User: The target is an AAA domain-containing protein from Cyanobacteriota.

Target sequence: MQIRLAVISNAGGSGKTTLSVHLAYELAKRGFKVALMDLDPQGSLTLFCGLTPPEPEQTLAAVLNDNFDGSWPLIPCWTNHIDNVAICQGGMVLTQTADELVLHKRGAYLLNDSLTDHPLEHDLIIFDCPATLGPLPLMALAACTHIVVPVQLEPKSVQGAARLLEWYYYHIRHLRLKPQPEILGFVPCQYDRKRAVHRQLNQSLPLQLEQMGIRTFPAIRNSTEFANASGQGLPLHLHRPSHSALADFKEIASSLASII

Starting nanobody, numbered sequentially along the chain: QVQLQESGGGLVQAGGSLRLSCAASGNTSRILFMGWYRQAPGKEREFVAGIPGDTTKYADSVKGRFTISRDNAKNTVYLQMNSLKPEDTAVYYCAAWDLDTLSFYWGQGTQVTVSS

Predicted starting complex, target first:
Amino acid sequence: MQIRLAVISNAGGSGKTTLSVHLAYELAKRGFKVALMDLDPQGSLTLFCGLTPPEPEQTLAAVLNDNFDGSWPLIPCWTNHIDNVAICQGGMVLTQTADELVLHKRGAYLLNDSLTDHPLEHDLIIFDCPATLGPLPLMALAACTHIVVPVQLEPKSVQGAARLLEWYYYHIRHLRLKPQPEILGFVPCQYDRKRAVHRQLNQSLPLQLEQMGIRTFPAIRNSTEFANASGQGLPLHLHRPSHSALADFKEIASSLASII
Amino acid sequence: QVQLQESGGGLVQAGGSLRLSCAASGNTSRILFMGWYRQAPGKEREFVAGIPGDTTKYADSVKGRFTISRDNAKNTVYLQMNSLKPEDTAVYYCAAWDLDTLSFYWGQGTQVTVSS
Repeated sequence: MQIRLAVISNAGGSGKTTLSVHLAYELAKRGFKVALMDLDPQGSLTLFCGLTPPEPEQTLAAVLNDNFDGSWPLIPCWTNHIDNVAICQGGMVLTQTADELVLHKRGAYLLNDSLTDHPLEHDLIIFDCPATLGPLPLMALAACTHIVVPVQLEPKSVQGAARLLEWYYYHIRHLRLKPQPEILGFVPCQYDRKRAVHRQLNQSLPLQLEQMGIRTFPAIRNSTEFANASGQGLPLHLHRPSHSALADFKEIASSLASII
Repeated sequence: QVQLQESGGGLVQAGGSLRLSCAASGNTSRILFMGWYRQAPGKEREFVAGIPGDTTKYADSVKGRFTISRDNAKNTVYLQMNSLKPEDTAVYYCAAWDLDTLSFYWGQGTQVTVSS
């Protein structure tokens, strides 16, 4: 069963691209065919995957028009190490794309339309969304089977997560999505156990979400090695294969593998 | 800031029906979720049914027998319980989750007893 996972947050700096990249590598290591799709005008996946900036026609924008012919602009990444990860790059052209989506009759459904008309064979498709709840994350919501929500353990970020839940429930009803995308879970990111605020929120937020039937995964720890890895265009797996933070992705990755 | 008042509990024969009501008062404009939970003697409180946003959600043990609904004009949530079994005997609690406080508010509970 193909899983289409949207990584959605309501705050910049939430660790969304780090989460997207590391889940892709974890599932690829397990033998799954993985596609990463960059919905972010910032184009962060290009940097994180060690790629050169694309032409606009080589981005996800090419998929989101009425003339898309099924030629998905996917390129392989990390090919010296694995052969089962491909990426559709993003970039600033997506800003214009987002504006056009607001005016388009099919708007939020365009990505799902392209996936329906021109199916991909990947086991896992990950949508790396911009850190706002605008037209691009809405389009990803309409195309996905599951969402995952990276969240920083700061009071403002937790409030943003509550706003994201309001946004999610409103739009799965308003768009009449069938089947409705499910919440895979929340992922606390950039966790620093030396900070009392982080420890307190890592205890209280999961309890609140669990009462609503929403899973919270173990926190992804803060480490400067994530930035060092992305600066080299590599996941932490390839930059520091023995780094203890890699264990933080195991439960999320196992959960995804179990439903593919 | 949110007060919840349950009503409609009581004693009923197996196979019978009851309708529970939960009226919300106070600052209700910020409630994202309302739902029903139950706690049988010696057991942990468990989810029964809820309305997150405008969708409905049910525990597997009650699907097809219980129906949750909302009357927005009255800020009231209902649980229609049909085909009741002795195993449904519990205190039923109404709960609401408030977006501003990020906290659950609970009612006092209403006893439902299903006799064989």

Model: All structures and binding effects described here come from computation rather than measurement.

User: What do Pro52→Phe in CDR2 and Asp100→Glu in CDR3 do?

Model: They are predicted to boost binding, making this variant the incumbent. Phe52 keeps proline's contact with the target's Tyr169 and also reaches its Met212. Asp100 has no steady partner, whereas the longer Glu100 forms a salt bridge with the target's Arg163. A few neighboring contacts shift, and either replacement could be responsible for the gain.

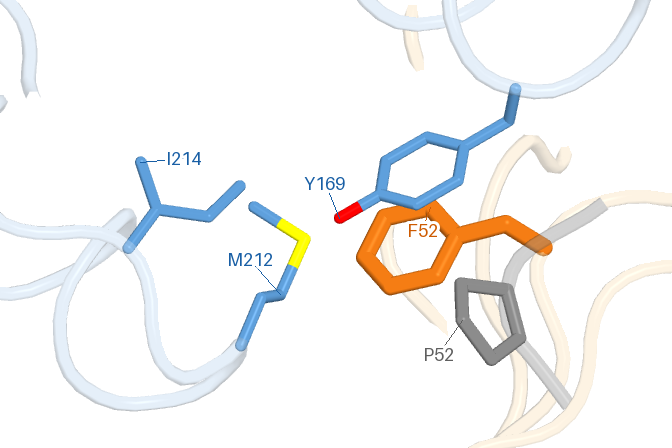
Pro52→Phe beside target Tyr169, Met212 and Ile214, with the old side chain gray, the new one orange and target residues blue. The close-ups each come from a single predicted structure, whose polar contacts are dashed; a bond that most other predictions lack is treated as absent in the text.

User: What about Asp54→Met in CDR2 with Phe104→Pro in CDR3?

Model: The calculation strongly disfavors the pair and finds no reliable binding arrangement. In the incumbent, Asp54 lies against the target's Arg173, and Phe104 against its Gln208, Gln211 and Met212. Methionine removes a complementary charge and proline a broad aromatic surface, so either could hurt.

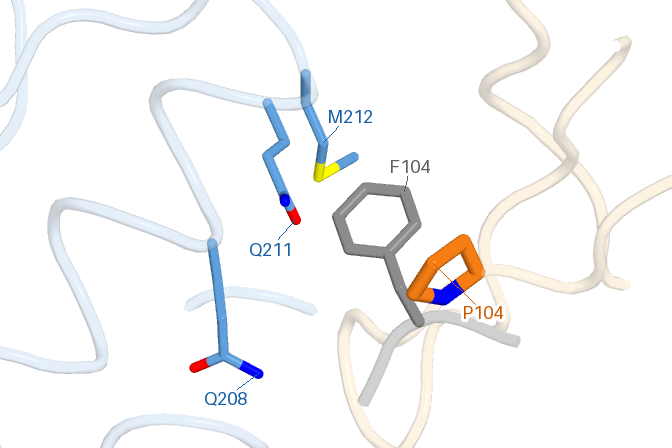
Phe104→Pro with target Gln208, Gln211 and Met212.

User: And Phe104→Ile alone?

Model: That is a large predicted loss, with no dependable pose. Isoleucine is hydrophobic too, so covering the target's Gln208, Gln211 and Met212 apparently takes more than that, perhaps a flat ring.

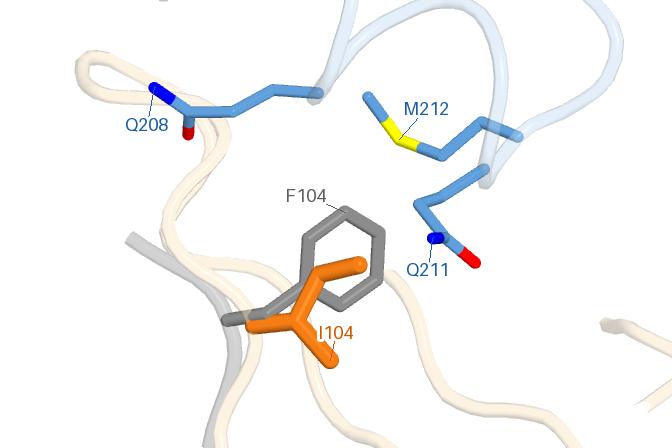
Phe104→Ile, overlaid on the incumbent's pose, with target Gln208, Gln211 and Met212.

User: How does Gly53→Asp in CDR2 fare with Ser103→Thr in CDR3?

Model: Predicted binding is essentially unchanged, so neither is kept. Gly53 makes no steady contact, while Asp53 forms a salt bridge with the target's Arg173. Thr103, like serine, only grazes the target's Gln208. The contacts don't explain why the new bridge brings no net benefit.

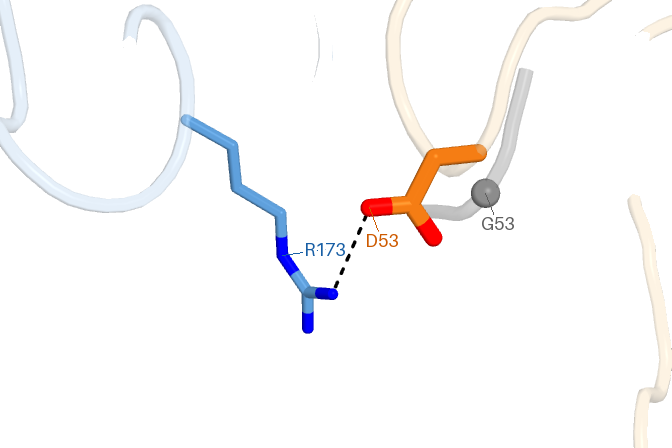
Gly53→Asp with target Arg173.

User: What happens with Leu102→Thr in CDR3?

Model: The calculation is about neutral, and the incumbent stays. Threonine adds contacts with the target's Val158 and Gln159. It also retains the hydrogen bond to the target's Gln208, which runs through the backbone and so need not depend on leucine's side chain.

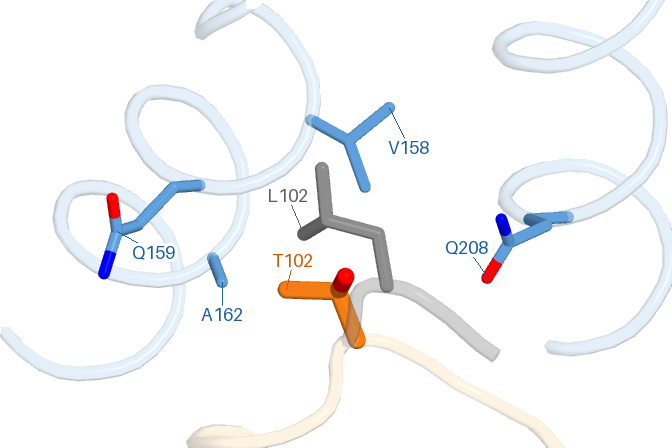
Leu102→Thr with target Val158, Gln159, Ala162 and Gln208.

User: What of Asp54→Asn together with Phe104→Tyr?

Model: They are predicted to diminish binding sharply, leaving the pose uncertain. Asparagine removes the charge beside the target's Arg173, and tyrosine adds a hydroxyl to the ring resting on its Gln208, Gln211 and Met212. Both changes are chemically modest, and their effects can't be separated.

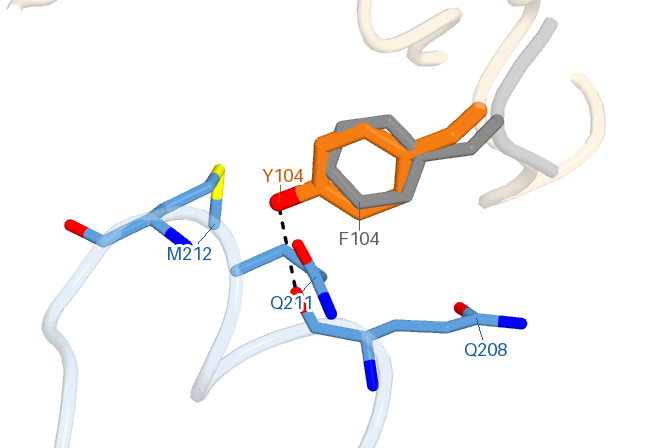
Phe104→Tyr with target Gln208, Gln211 and Met212.

User: How about Trp97→Phe in CDR3?

Model: This is favored by the calculation and becomes the incumbent. Phenylalanine gives up tryptophan's hydrogen bond to the target's Gln208 but still sits against its Ala162 and Met212, while the binder's Leu99 regains contact with target Glu166. The smaller ring may fit this nonpolar patch better, and the hydrogen bond appears dispensable.

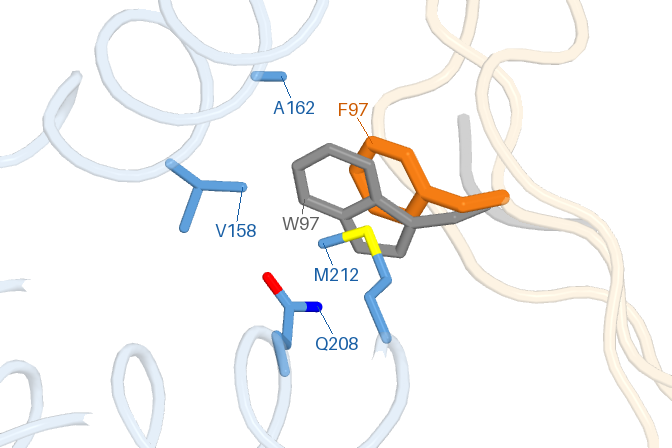
Trp97→Phe with target Val158, Ala162, Gln208 and Met212.

User: What does Phe104→Thr do?

Model: It brings a steep predicted loss, with no trustworthy complex. Small, polar threonine probably cannot replace the ring's coverage of the target's Gln208, Gln211 and Met212.

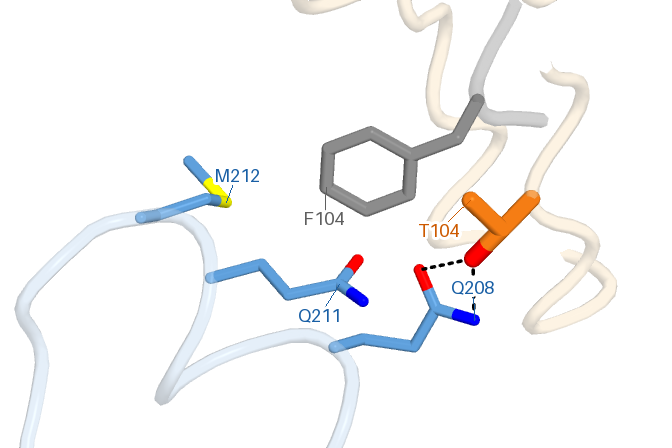
Phe104→Thr with target Gln208, Gln211 and Met212.

User: And Leu32→Pro with Phe33→Leu, both in CDR1?

Model: The pair is heavily disfavored by the calculation, which settles on no clear pose. In the incumbent, Leu32 meets the target's Leu165 and Glu166, and Phe33 its Met212. Proline may distort the loop, or leucine may cover the methionine less well than a ring.

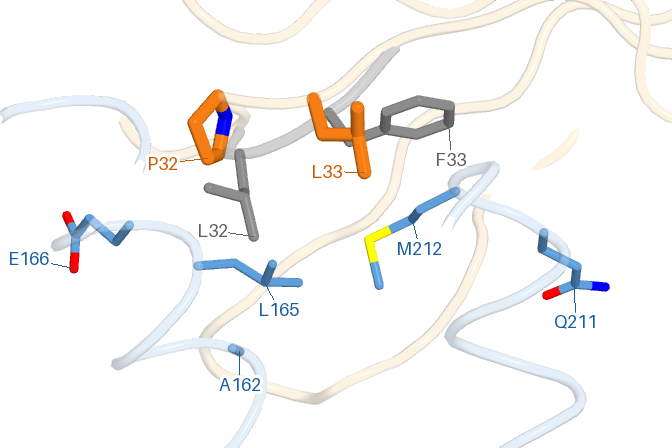
Leu32→Pro and Phe33→Leu, overlaid on the incumbent's pose, with target Ala162, Leu165, Glu166, Gln211 and Met212.

User: What comes of Gly53→Asp with Thr55→Ser in CDR2?

Model: A predicted gain, and both carry forward. Asp53 again forms the salt bridge with the target's Arg173 that glycine cannot, while Ser55 preserves threonine's contact with target Tyr169. Asp53 belonged to a neutral variant earlier, so the bridge alone isn't a sure explanation. The smaller serine or the presence of Phe97 may matter.

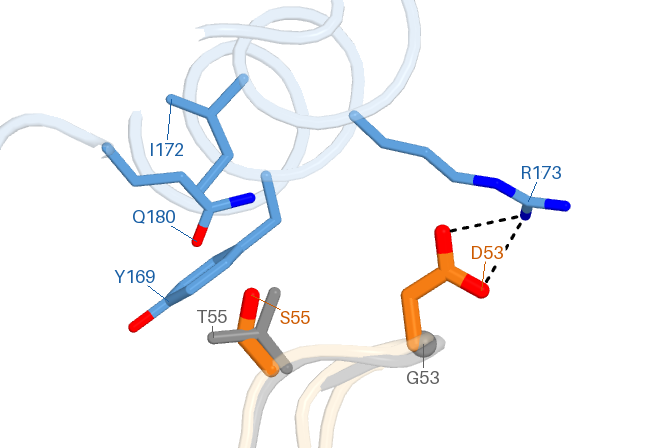
Gly53→Asp and Thr55→Ser with target Tyr169, Ile172, Arg173 and Gln180.

User: How does Leu99→Val in CDR3 do alongside Leu102→Thr?

Model: The calculation favors them, giving a new incumbent. Leu99 rests on the target's Ala162 and Glu166, whereas valine only brushes these and its Gln159 and Arg163. Thr102 keeps leucine's contact with target Gln159, adding one with Val158 and a backbone hydrogen bond to Gln208. The binder's Glu100 recovers its salt bridge to target Arg163, although the binder's Arg30 also approaches that like charge. The shorter side chains may let the loop settle, but neither earns the credit alone.

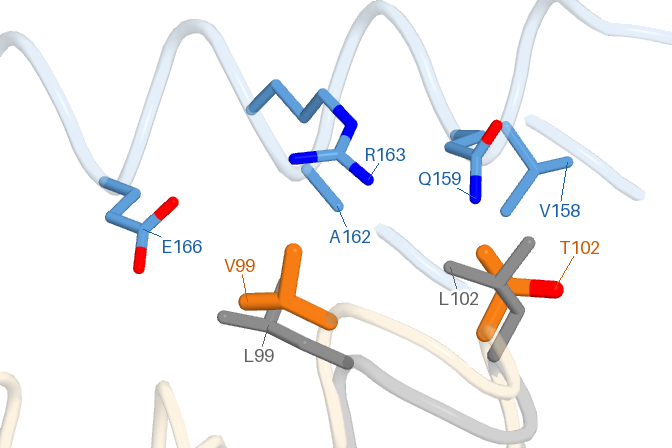
Leu99→Val and Leu102→Thr with target Val158, Gln159, Ala162, Arg163 and Glu166.

User: What about Phe33→Arg with Asp54→Ser?

Model: Predicted binding falls steeply, and no reliable pose emerges. Arginine puts a charge where Phe33 meets the target's nonpolar Met212. Asp54 only skims target Arg173 in this incumbent, so position 33 is the likelier cause, though that is an inference.

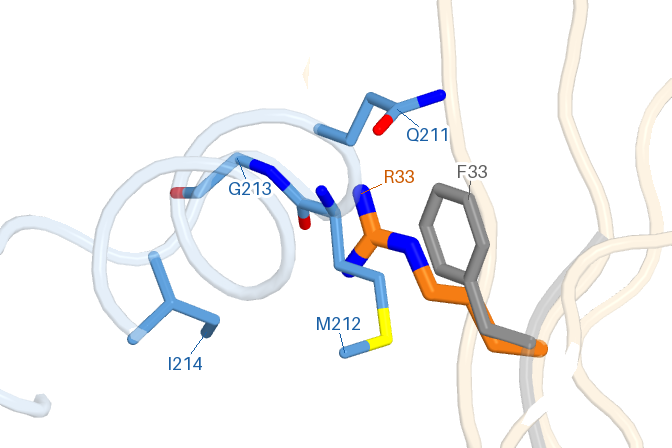
Phe33→Arg, overlaid on the incumbent's pose, with target Gln211, Met212, Gly213 and Ile214.

User: And Phe33→Glu with Phe97→Gln?

Model: These are predicted to diminish binding greatly, with no credible arrangement found. Both rings contact the target's Met212, and Phe97 also its Ala162. Charged and polar substitutes probably leave that patch poorly covered.

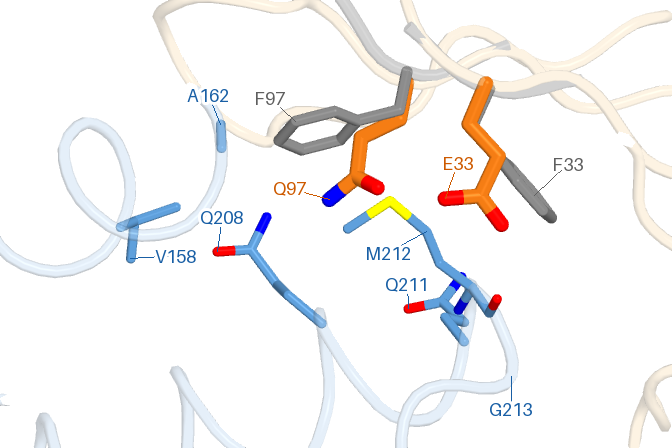
Phe33→Glu and Phe97→Gln, overlaid on the incumbent's pose, with target Val158, Ala162, Gln208, Gln211, Met212 and Gly213.

User: What happens with Phe33→His and Phe104→Trp?

Model: The result is a large predicted loss and an unresolved pose. Both positions stay aromatic, but histidine is more polar beside the target's Met212, and tryptophan may be too bulky against its Gln208, Gln211 and Met212. Either could be responsible.

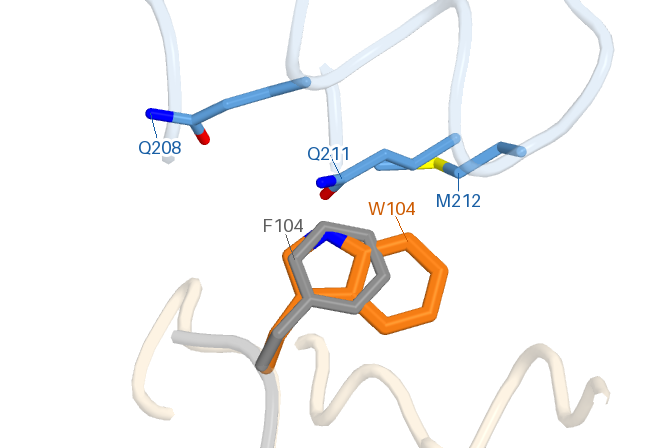
Phe104→Trp with target Gln208, Gln211 and Met212.

User: How does Phe33→Arg fare with Val99→Leu?

Model: It is strongly disfavored by the calculation, again without a dependable pose. Val99 lightly touches the target around Ala162, and earlier incumbents accommodate leucine there. Suspicion therefore falls mainly on trading the ring beside target Met212 for a charge.

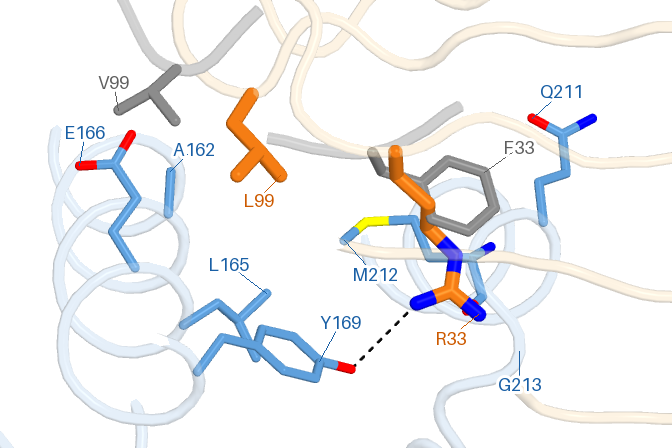
Phe33→Arg and Val99→Leu with target Ala162, Leu165, Glu166, Tyr169, Gln211, Met212 and Gly213.

User: Which design is best overall?

Model: The one carrying Pro52→Phe, Gly53→Asp, Thr55→Ser, Trp97→Phe, Leu99→Val, Asp100→Glu and Leu102→Thr. The calculation favors it by a wide margin over the start and models its interface confidently.

Its sequence: QVQLQESGGGLVQAGGSLRLSCAASGNTSRILFMGWYRQAPGKEREFVAGIFDDSTKYADSVKGRFTISRDNAKNTVYLQMNSLKPEDTAVYYCAAFDVETTSFYWGQGTQVTVSS

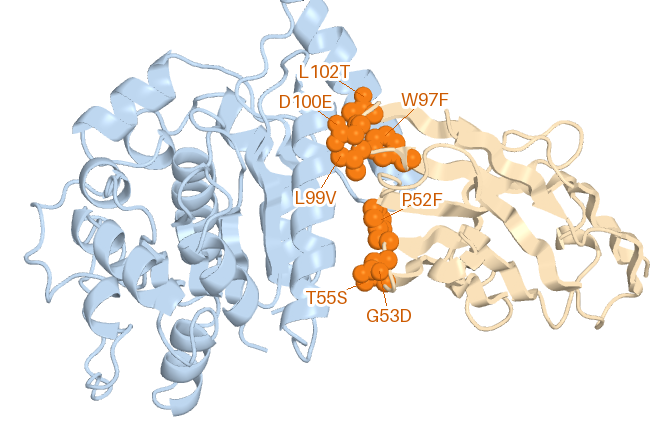
The whole final complex, with the target pale blue, the binder pale orange and side chains that differ from the start as orange spheres.

User: What does this target want from a binder?

Model: The predictions favor phenylalanines at binder positions 33, 52, 97 and 104, gathered around Met212 on the target's helical surface. Phe52 extends to target Tyr169 and Ile214, and Phe97 to Ala162. The binder's Leu32 adds hydrophobic contact with target Leu165, and its framework Tyr37 hydrogen-bonds to the backbone of target Gln211.

Around this core, the favored design has acidic Asp53 and Glu100 facing the target's Arg173 and Arg163, Arg30 pairing with target Glu166, and compact side chains at 55, 99 and 102. The replacements among these succeed in pairs, so their individual worth is uncertain.

Above all, the predictions argue against replacing Phe104, where isoleucine and threonine each cause a large predicted loss on their own. Every variant altering Phe33 or Asp54 also fares far worse, though always with a second replacement, so the case for keeping those is less direct. Charged or polar side chains in place of the rings around the target's Met212 look best avoided.